# Design review: an antibody Fv against a phospholipid transport system transporter-binding protein

The target was the phospholipid transport system transporter-binding protein of an unclassified Candidatus Kentron, or possibly one domain of it.

Target sequence (residues written without a prefix): MTETVANADLRAAGQGKFSLSGELTFASVPYLWRKGKYPFPDADRVALDLGEVTHSDSAGLALMLEWLRQSRIRSAALEFRNVPKQMLSLARTAGIDSLLRPSEPRINHPPMRKS

Starting Fv (heavy chain H: and light chain L:, each numbered sequentially): VH: QVQLVQSGAEVKKPGSSVKVSCKASGGSISDDVIGWVRQAPGQGLEWVGSVMVFPGVANYARKFQGRVTITADKSSNIAYMELTSLRFEDTAVYYCARVGGTMDESKSRVIDYFLDVWGQGTTVTVSS VL: QSALTQPPSASGSPGQSVTISCTGTYNDVGRYARVSWYQQHAGKVPKLMIFEDSKRPSGVPDRFSGSKSGNTASLTVSGLQAEDEADYYCSSYNYSAYTFVFGGGTKLTVL

Predicted complex (target, then binder):
Amino acid sequence: MTETVANADLRAAGQGKFSLSGELTFASVPYLWRKGKYPFPDADRVALDLGEVTHSDSAGLALMLEWLRQSRIRSAALEFRNVPKQMLSLARTAGIDSLLRPSEPRINHPPMRKS
Amino acid sequence: QVQLVQSGAEVKKPGSSVKVSCKASGGSISDDVIGWVRQAPGQGLEWVGSVMVFPGVANYARKFQGRVTITADKSSNIAYMELTSLRFEDTAVYYCARVGGTMDESKSRVIDYFLDVWGQGTTVTVSS
Amino acid sequence: QSALTQPPSASGSPGQSVTISCTGTYNDVGRYARVSWYQQHAGKVPKLMIFEDSKRPSGVPDRFSGSKSGNTASLTVSGLQAEDEADYYCSSYNYSAYTFVFGGGTKLTVL
């Protein structure tokens, strides 16, 4: 069995939902990038759960921004969920934390009724 | 089949800067990590740092932090290393090299990184 | 000081076997990091001879072999030939610092 030292795993969780786990760093991002520049299916919406990401550096942020850019080219809505605090703090220093926020849910107002 | 060809030798004064280029041919380096290794006369190999050509993120050995900038221009297929505030001890041959990797595809994990393609080297001499 | 320790020199006669050691820490050699070996003839660029502790790139003769036990990696050159006279460096990747570390090098002399 071959033992590895850097891991980052992208896993499909069904119905346009994906989960990313491990470390998003200078050591792991080249591996993810070589697997595919936009690994998500041709879908209108993709949700990417980052809750199992244990650590990120600027390479990890750059990968997320590139996937966001690719989704916009494809007219797809890529949404990041459960972004770790460490990753948000890094993004805030770079002035891009708003790009990692989930989209606000669309709310249909019920018809107004007079009291 | 990627080949790396570096810029020519440089003679520099202390306190100045040098920028060495590393042009790839026989393939694109857009998906690669390009590293820099130096070797002072009669000495061993020393890591300087590297750049992921995409997304343009660099990492530097602690010794060089603050004096080195490593970049890449994807459109021209060239990587660069710039070293500032040159000292006599910076006299060395500077190599660029591609960082090759292997992975365990069944576990989506990196197994190893190594330097599989090397440029011919650029001699930088710091002399008053 | 080098993170990986190699003997500064080694020698052998043509046809003999020579082994060059490379000792590091548990994290640099013994745990999950893999060792690569580079050959450098005088005045020439280094060449990858071994990666993943024991694998040879295409074109490297099978008389070059690598192994690892505990915190020590070894390069063995069997059937020693005159052209094997060169400097040999071991290396591993530090996954915390994102840097390559190198041994100090071993000058192999063919007698």

All structures and binding outcomes described here were predicted by computation, and none was measured.

## CDR-L1 and CDR-H2 beside the target's loops

Step 1 made L:R31->K, which left the predicted interaction undisturbed. The arginine had only grazed E3, near the target's N-terminus, and the lysine found no lasting partner. A hydrogen bond from H:S108 to target Y31 also disappeared, at no evident cost. The exchange kept the positive charge at a peripheral position, which probably explained the indifference. The starting design remained the parent.

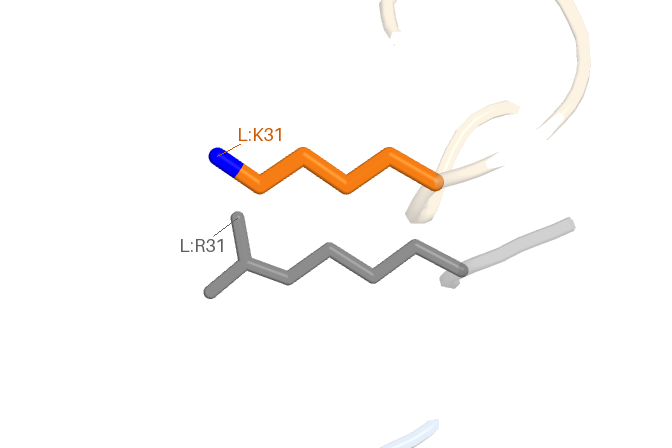
L:R31->K, with the old side chain gray and the new one orange; target residues, blue in the close-ups, were too distant to be drawn here. Throughout, dashed lines are the polar contacts of just the one model drawn; only those that persist from model to model count as bonds in the text.

Step 2 set H:V51->M + H:M52->N against the parent, and the variant was predicted to bind far more weakly. H:V51 had hardly reached target F26, but H:M52 had rested against F26, V29, P30 and A59, a hydrophobic patch. The variant could not be placed on the target with confidence, so its contacts were unknown. Putting a short, polar asparagine against that patch was a plausible cause, although the longer side chain at H:51 might also have distorted the loop. The pair was dropped.

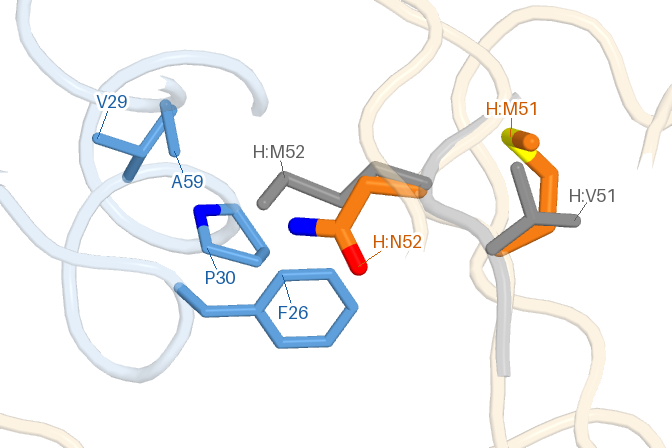
H:V51->M + H:M52->N, laid onto the parent's pose, with target F26, V29, P30 and A59.

## CDR-H3 and CDR-L3 between the N-terminus and target Y31

In step 3, H:D104->P left the Fv predicted to stick just as before. The aspartate had brushed target T2, while the proline made no consistent contact. The rest of the loop adjusted: H:R109 traded packing against N7 for a backbone hydrogen bond, H:V110 reached V5, and H:I111 met Y31 as H:S108 let go of it. These gains and losses may have cancelled, and the mutation was not kept.

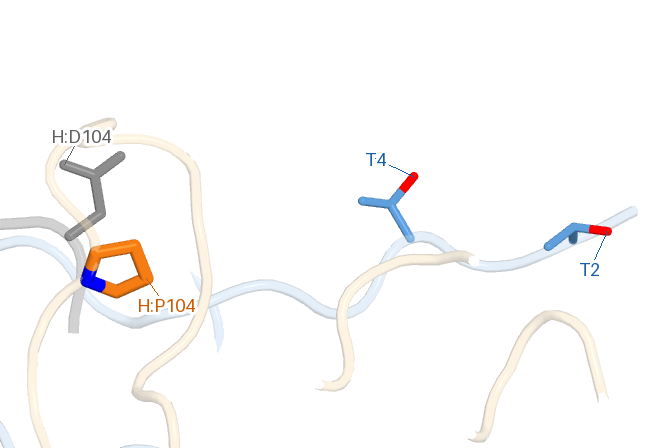
H:D104->P with target T2 and T4.

When it came to H:M103->F + L:Y95->F in step 4, predicted binding got better. H:M103 had lain against target Y31 alone, whereas the phenylalanine covered both Y31 and R34. L:F95 kept the tyrosine's contact with A6 but not that with V5. Elsewhere, H:E105 gained a hydrogen bond to Y31, H:D31 lost its salt bridge with K37, and H:V33 left P30.

An aromatic ring suits both a tyrosine and the flat end of an arginine, but this step alone could not divide the credit. Both mutations went into the new parent.

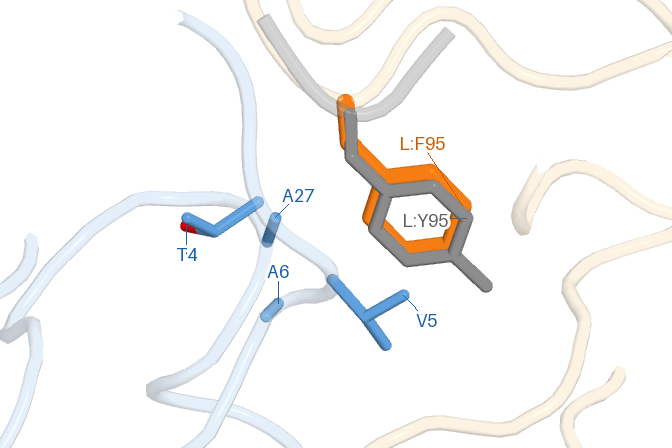
L:Y95->F with target T4, V5, A6 and A27.

Due to H:E105->D in step 5, the modelled interaction was reinforced. The glutamate had leaned on target Y31 and hydrogen-bonded to it. The aspartate kept that bond and added a salt bridge with R34. Being one methylene shorter, it apparently held its carboxylate where it could serve both residues, the same two that H:F103 covered. This variant became the parent.

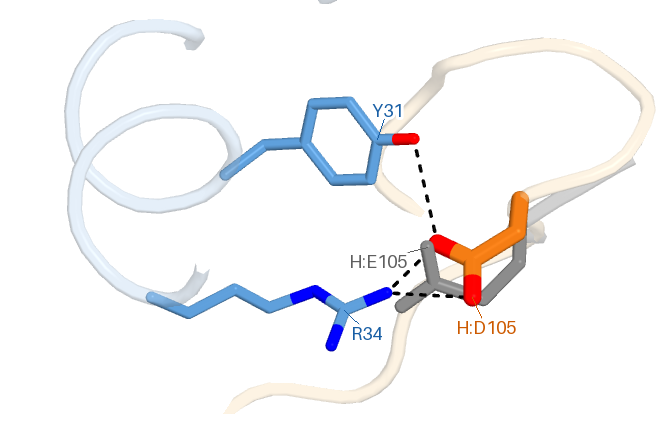
H:E105->D with target Y31 and R34.

Step 6 compared the reversion L:F95->Y with the parent, and the two were predicted to bind about the same. The tyrosine touched target V5 and A27 as well as A6, yet the wider contact brought no benefit. The hydroxyl therefore seemed dispensable, which pointed to H:F103 as the likelier source of the gain in step 4. The parent retained L:F95.

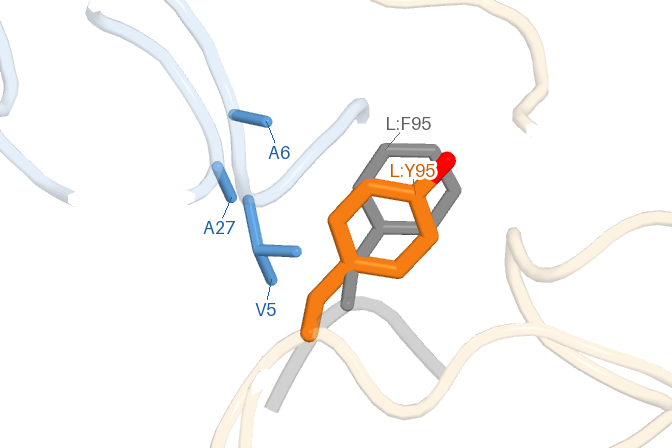
L:F95->Y with target V5, A6 and A27.

## The heavy chain on the helices around target W33

Put simply, H:D31->K in step 7 made the Fv stick less tightly in the prediction. This CDR-H1 aspartate had hydrogen-bonded to target W33, whereas the lysine merely skimmed W33 and G36. A lysine side chain cannot accept a hydrogen bond from the indole NH, and its charge may have been unwelcome near K37. A new contact between L:Y32 and E3 did not compensate, and the aspartate stayed.

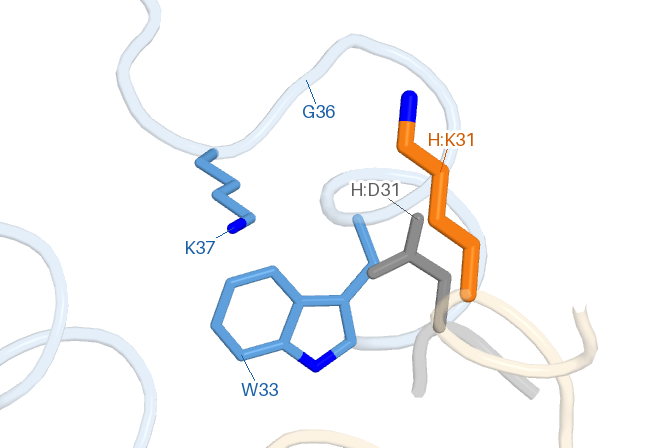
H:D31->K with target W33, G36 and K37.

With H:F103->Q in step 8, predicted binding got worse. The glutamine still lay against target Y31 but no longer against R34. H:V57 also lost A59, while H:V33 picked up P30 and H:V110 picked up Y31. Like the original methionine, glutamine is flexible and reached only one of the two residues, suggesting that a broad ring spanning both was what mattered. H:F103 was retained.

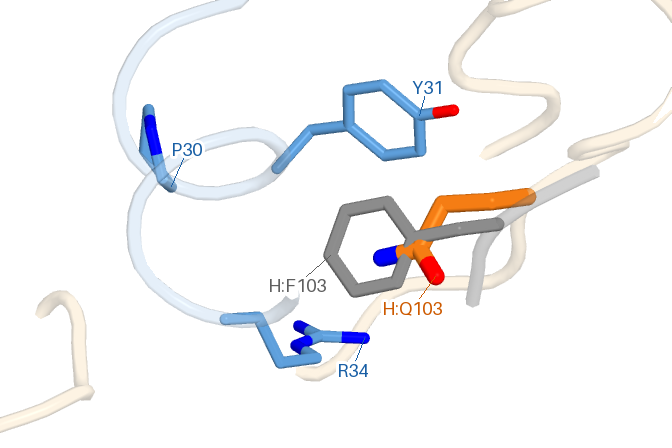
H:F103->Q with target P30, Y31 and R34.

Step 9 brought in H:D31->W, which undermined the predicted interaction. The tryptophan settled against target W33 and K37, but the hydrogen bond to W33 was gone. Since a cationic and an aromatic replacement had both fared worse, the simplest inference was that this position needed a small hydrogen-bond acceptor more than extra surface. The parent was unchanged.

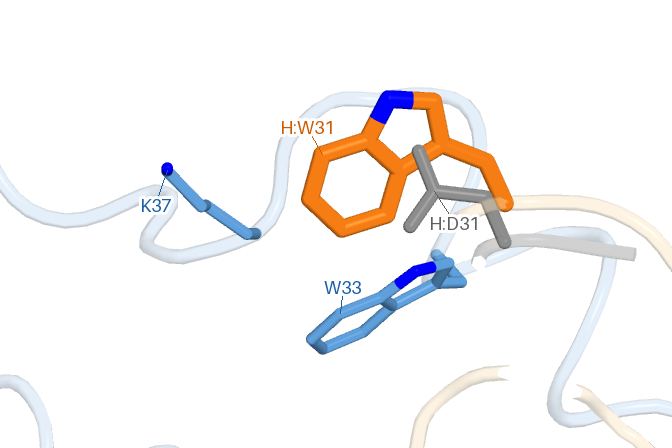
H:D31->W with target W33 and K37.

In step 10, the H:P55->F variant was predicted to bind far more tightly than the parent. The proline in CDR-H2 had touched only target A62. The phenylalanine reached W33, A62, L63 and E66, bridging two helical stretches next to H:F54, although H:M52 lost touch with A59. The ring probably buried a largely nonpolar surface that proline had been too small to cover, and freeing the backbone from proline may have helped too. H:F55 was carried forward.

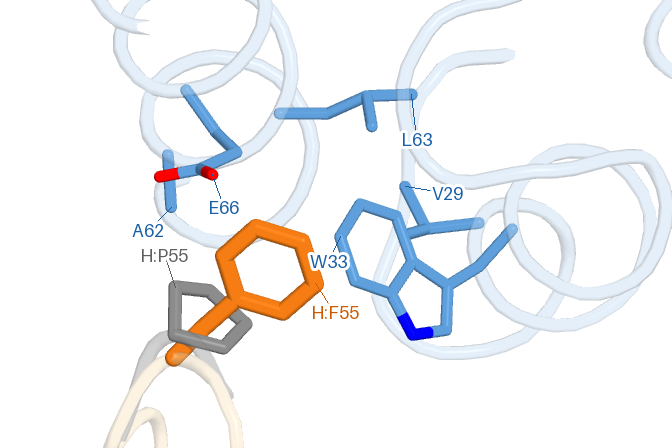
H:P55->F with target V29, W33, A62, L63 and E66.

## CDR-H3 and the light chain along the N-terminal segment

Step 11, H:R109->K + L:Y32->R, left the Fv expected to hold the target much as before. H:K109 kept the arginine's contact with N7 but gave up V5. L:Y32 had rested on E3 and T4, whereas the new arginine scarcely met E3 and formed no salt bridge despite its opposite charge. These contacts seemed to contribute little, perhaps because the target's terminus was flexible. Neither mutation was adopted.

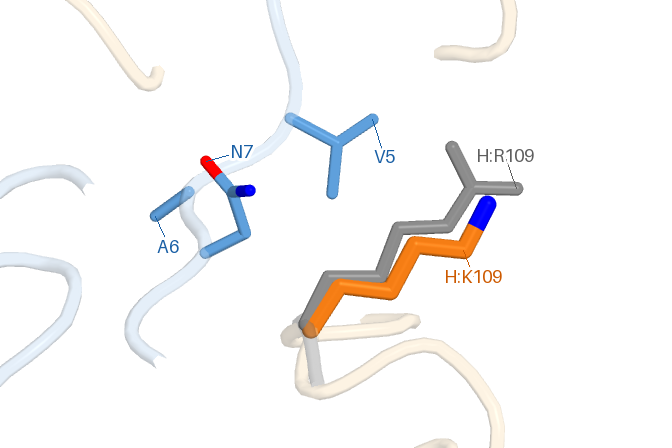
H:R109->K with target V5, A6 and N7.

As for the double reversion H:D105->E + L:F95->Y in step 12, predicted binding stayed where it was. The glutamate kept the hydrogen bond to target Y31 and formed a salt bridge with K35 in place of R34. L:Y95 touched only A6, where the phenylalanine in this parent had covered T4, V5 and A6.

This qualified the lesson of step 5. There the glutamate had lacked a salt bridge, so having a basic partner may have mattered more than the length of the acid. The parent kept H:D105 and L:F95.

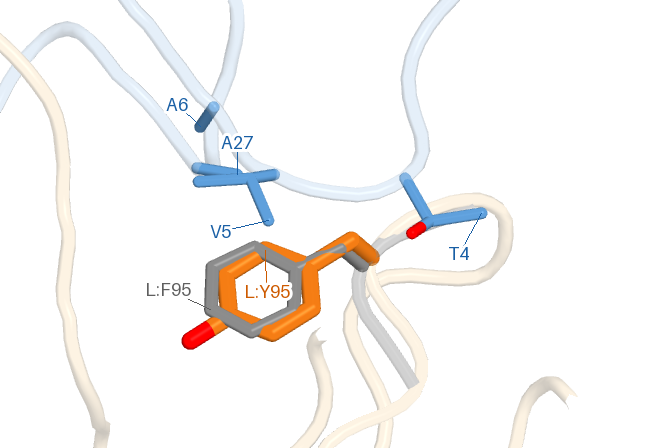
L:F95->Y with target T4, V5, A6 and A27.

After H:R109->M in step 13, the computed interaction was undisturbed. Like the lysine before it, methionine stayed against target N7 and lost V5. Removing the charge carried no apparent penalty, consistent with the arginine having supplied packing without a salt bridge. H:R109 remained.

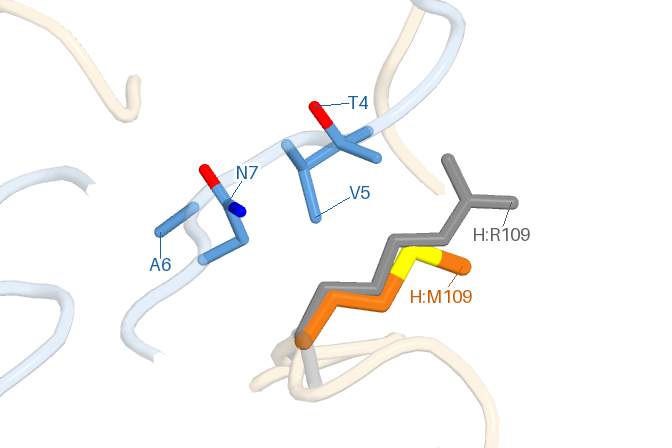
H:R109->M with target T4, V5, A6 and N7.

## The target's F26 loop and N-terminal tip

Step 14 weighed H:A58->P against the parent, and their predicted binding was about equal. Alanine and proline alike made only glancing contact with target F26. This part of CDR-H2 seemed to tolerate a more constrained backbone without profiting from it, and the alanine was kept.

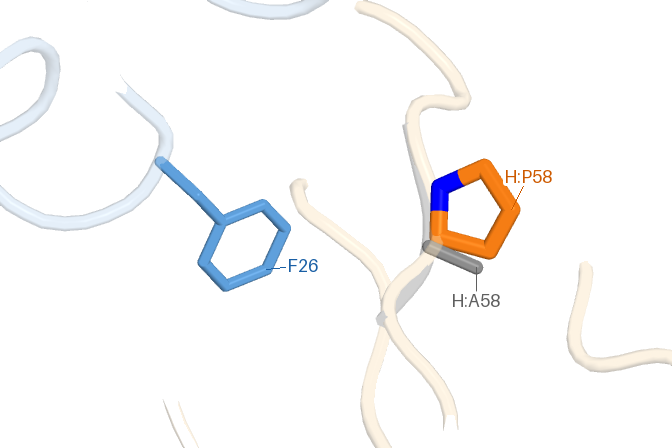
H:A58->P with target F26.

In step 15, L:Y26->W + L:Y32->L left the Fv sticking, in the model, about as well as before. L:Y26 had lain against target M1, but the tryptophan had no stable contact. L:L32 only brushed T4, where the tyrosine had covered E3 and T4. That both could loosen at no clear cost again suggested a minor role for CDR-L1. The pair was not taken forward.

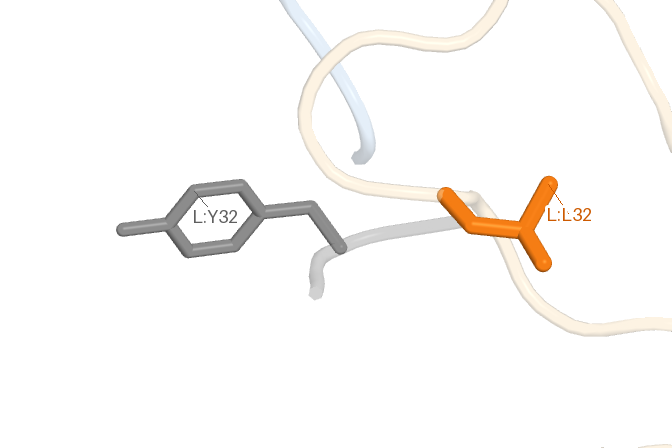
L:Y32->L, with the parent laid onto the variant's pose and no target residue near enough to draw.

When it came to H:Y113->L in step 16, predicted binding got worse. This CDR-H3 tyrosine had hydrogen-bonded to the backbone of target A27 and rested against A27 and P30. Leucine, shorter and without a hydroxyl, sustained none of this, and the salt bridge from H:D105 to R34 was lost as well. New contacts from H:S50 to F26, H:M52 to A59 and L:F95 to A27 did not make up for it. The tyrosine probably helped anchor the loop, and it was retained.

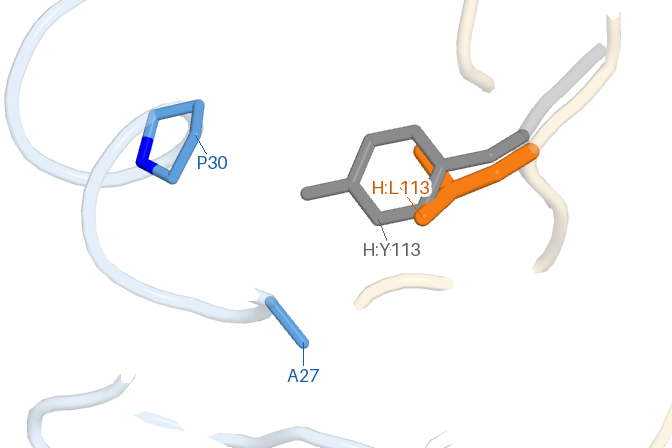
H:Y113->L with target A27 and P30.

Step 17 made L:Y32->F, and the predicted interaction was undisturbed. The ring exchanged its contacts with target E3 and T4 for one with V5. Arginine and leucine had also been tolerated here, each within a pair, so the position showed no clear preference. The parent stood.

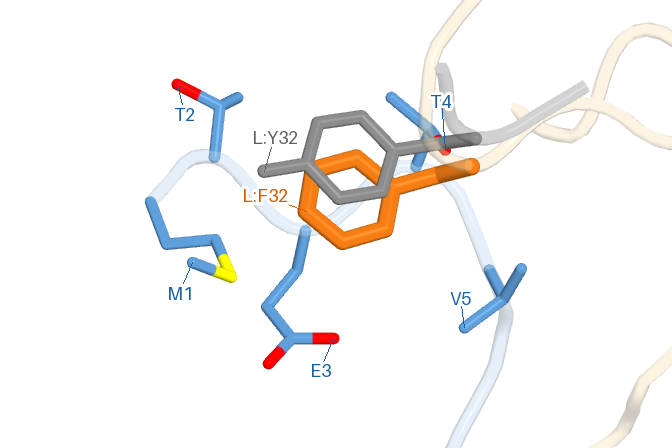
L:Y32->F with target M1, T2, E3, T4 and V5.

## The interface as a whole

The best design was the parent established in step 10, carrying H:P55->F + H:M103->F + H:E105->D + L:Y95->F. It was predicted to bind far better than the starting Fv, and its interface was modelled with confidence.

Final sequence: VH: QVQLVQSGAEVKKPGSSVKVSCKASGGSISDDVIGWVRQAPGQGLEWVGSVMVFFGVANYARKFQGRVTITADKSSNIAYMELTSLRFEDTAVYYCARVGGTFDDSKSRVIDYFLDVWGQGTTVTVSS VL: QSALTQPPSASGSPGQSVTISCTGTYNDVGRYARVSWYQQHAGKVPKLMIFEDSKRPSGVPDRFSGSKSGNTASLTVSGLQAEDEADYYCSSYNFSAYTFVFGGGTKLTVL

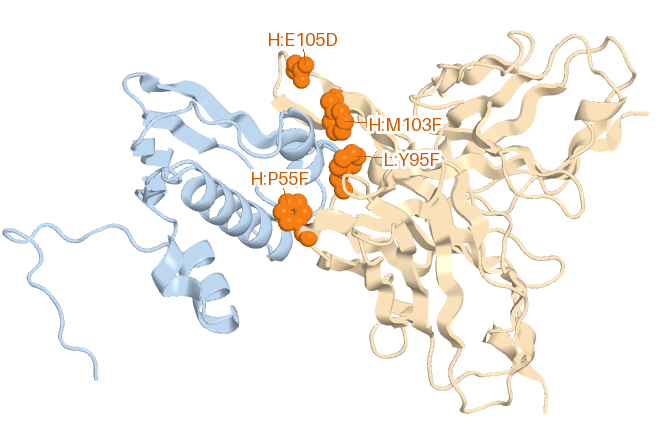
The whole final complex, with the target pale blue, the Fv pale orange and the side chains that differed from the start as orange spheres.

The predictions favored aromatic side chains against the target's helices: above all phenylalanine at H:55, spanning W33, A62, L63 and E66, and also phenylalanine at H:103, across Y31 and R34. Around these they favored a few specific polar contacts: aspartate at H:31 bonded to W33, tyrosine at H:113 bonded to the A27 backbone, and an acid at H:105 reaching both Y31 and a basic neighbor. They also appeared to favor a hydrophobic H:52 against F26, V29 and P30, although that position was only changed together with H:51.

The changes to avoid, by the same predictions, were trading the H:31 or H:113 hydrogen bonds for bulk, positive charge or plain hydrophobicity, replacing the H:103 ring with a flexible polar chain, and disturbing H:V51 and H:M52 together. Mutations facing the target's N-terminal segment, in CDR-L1 and at L:95, H:104 and H:109, were tolerated but showed no predicted gain of their own.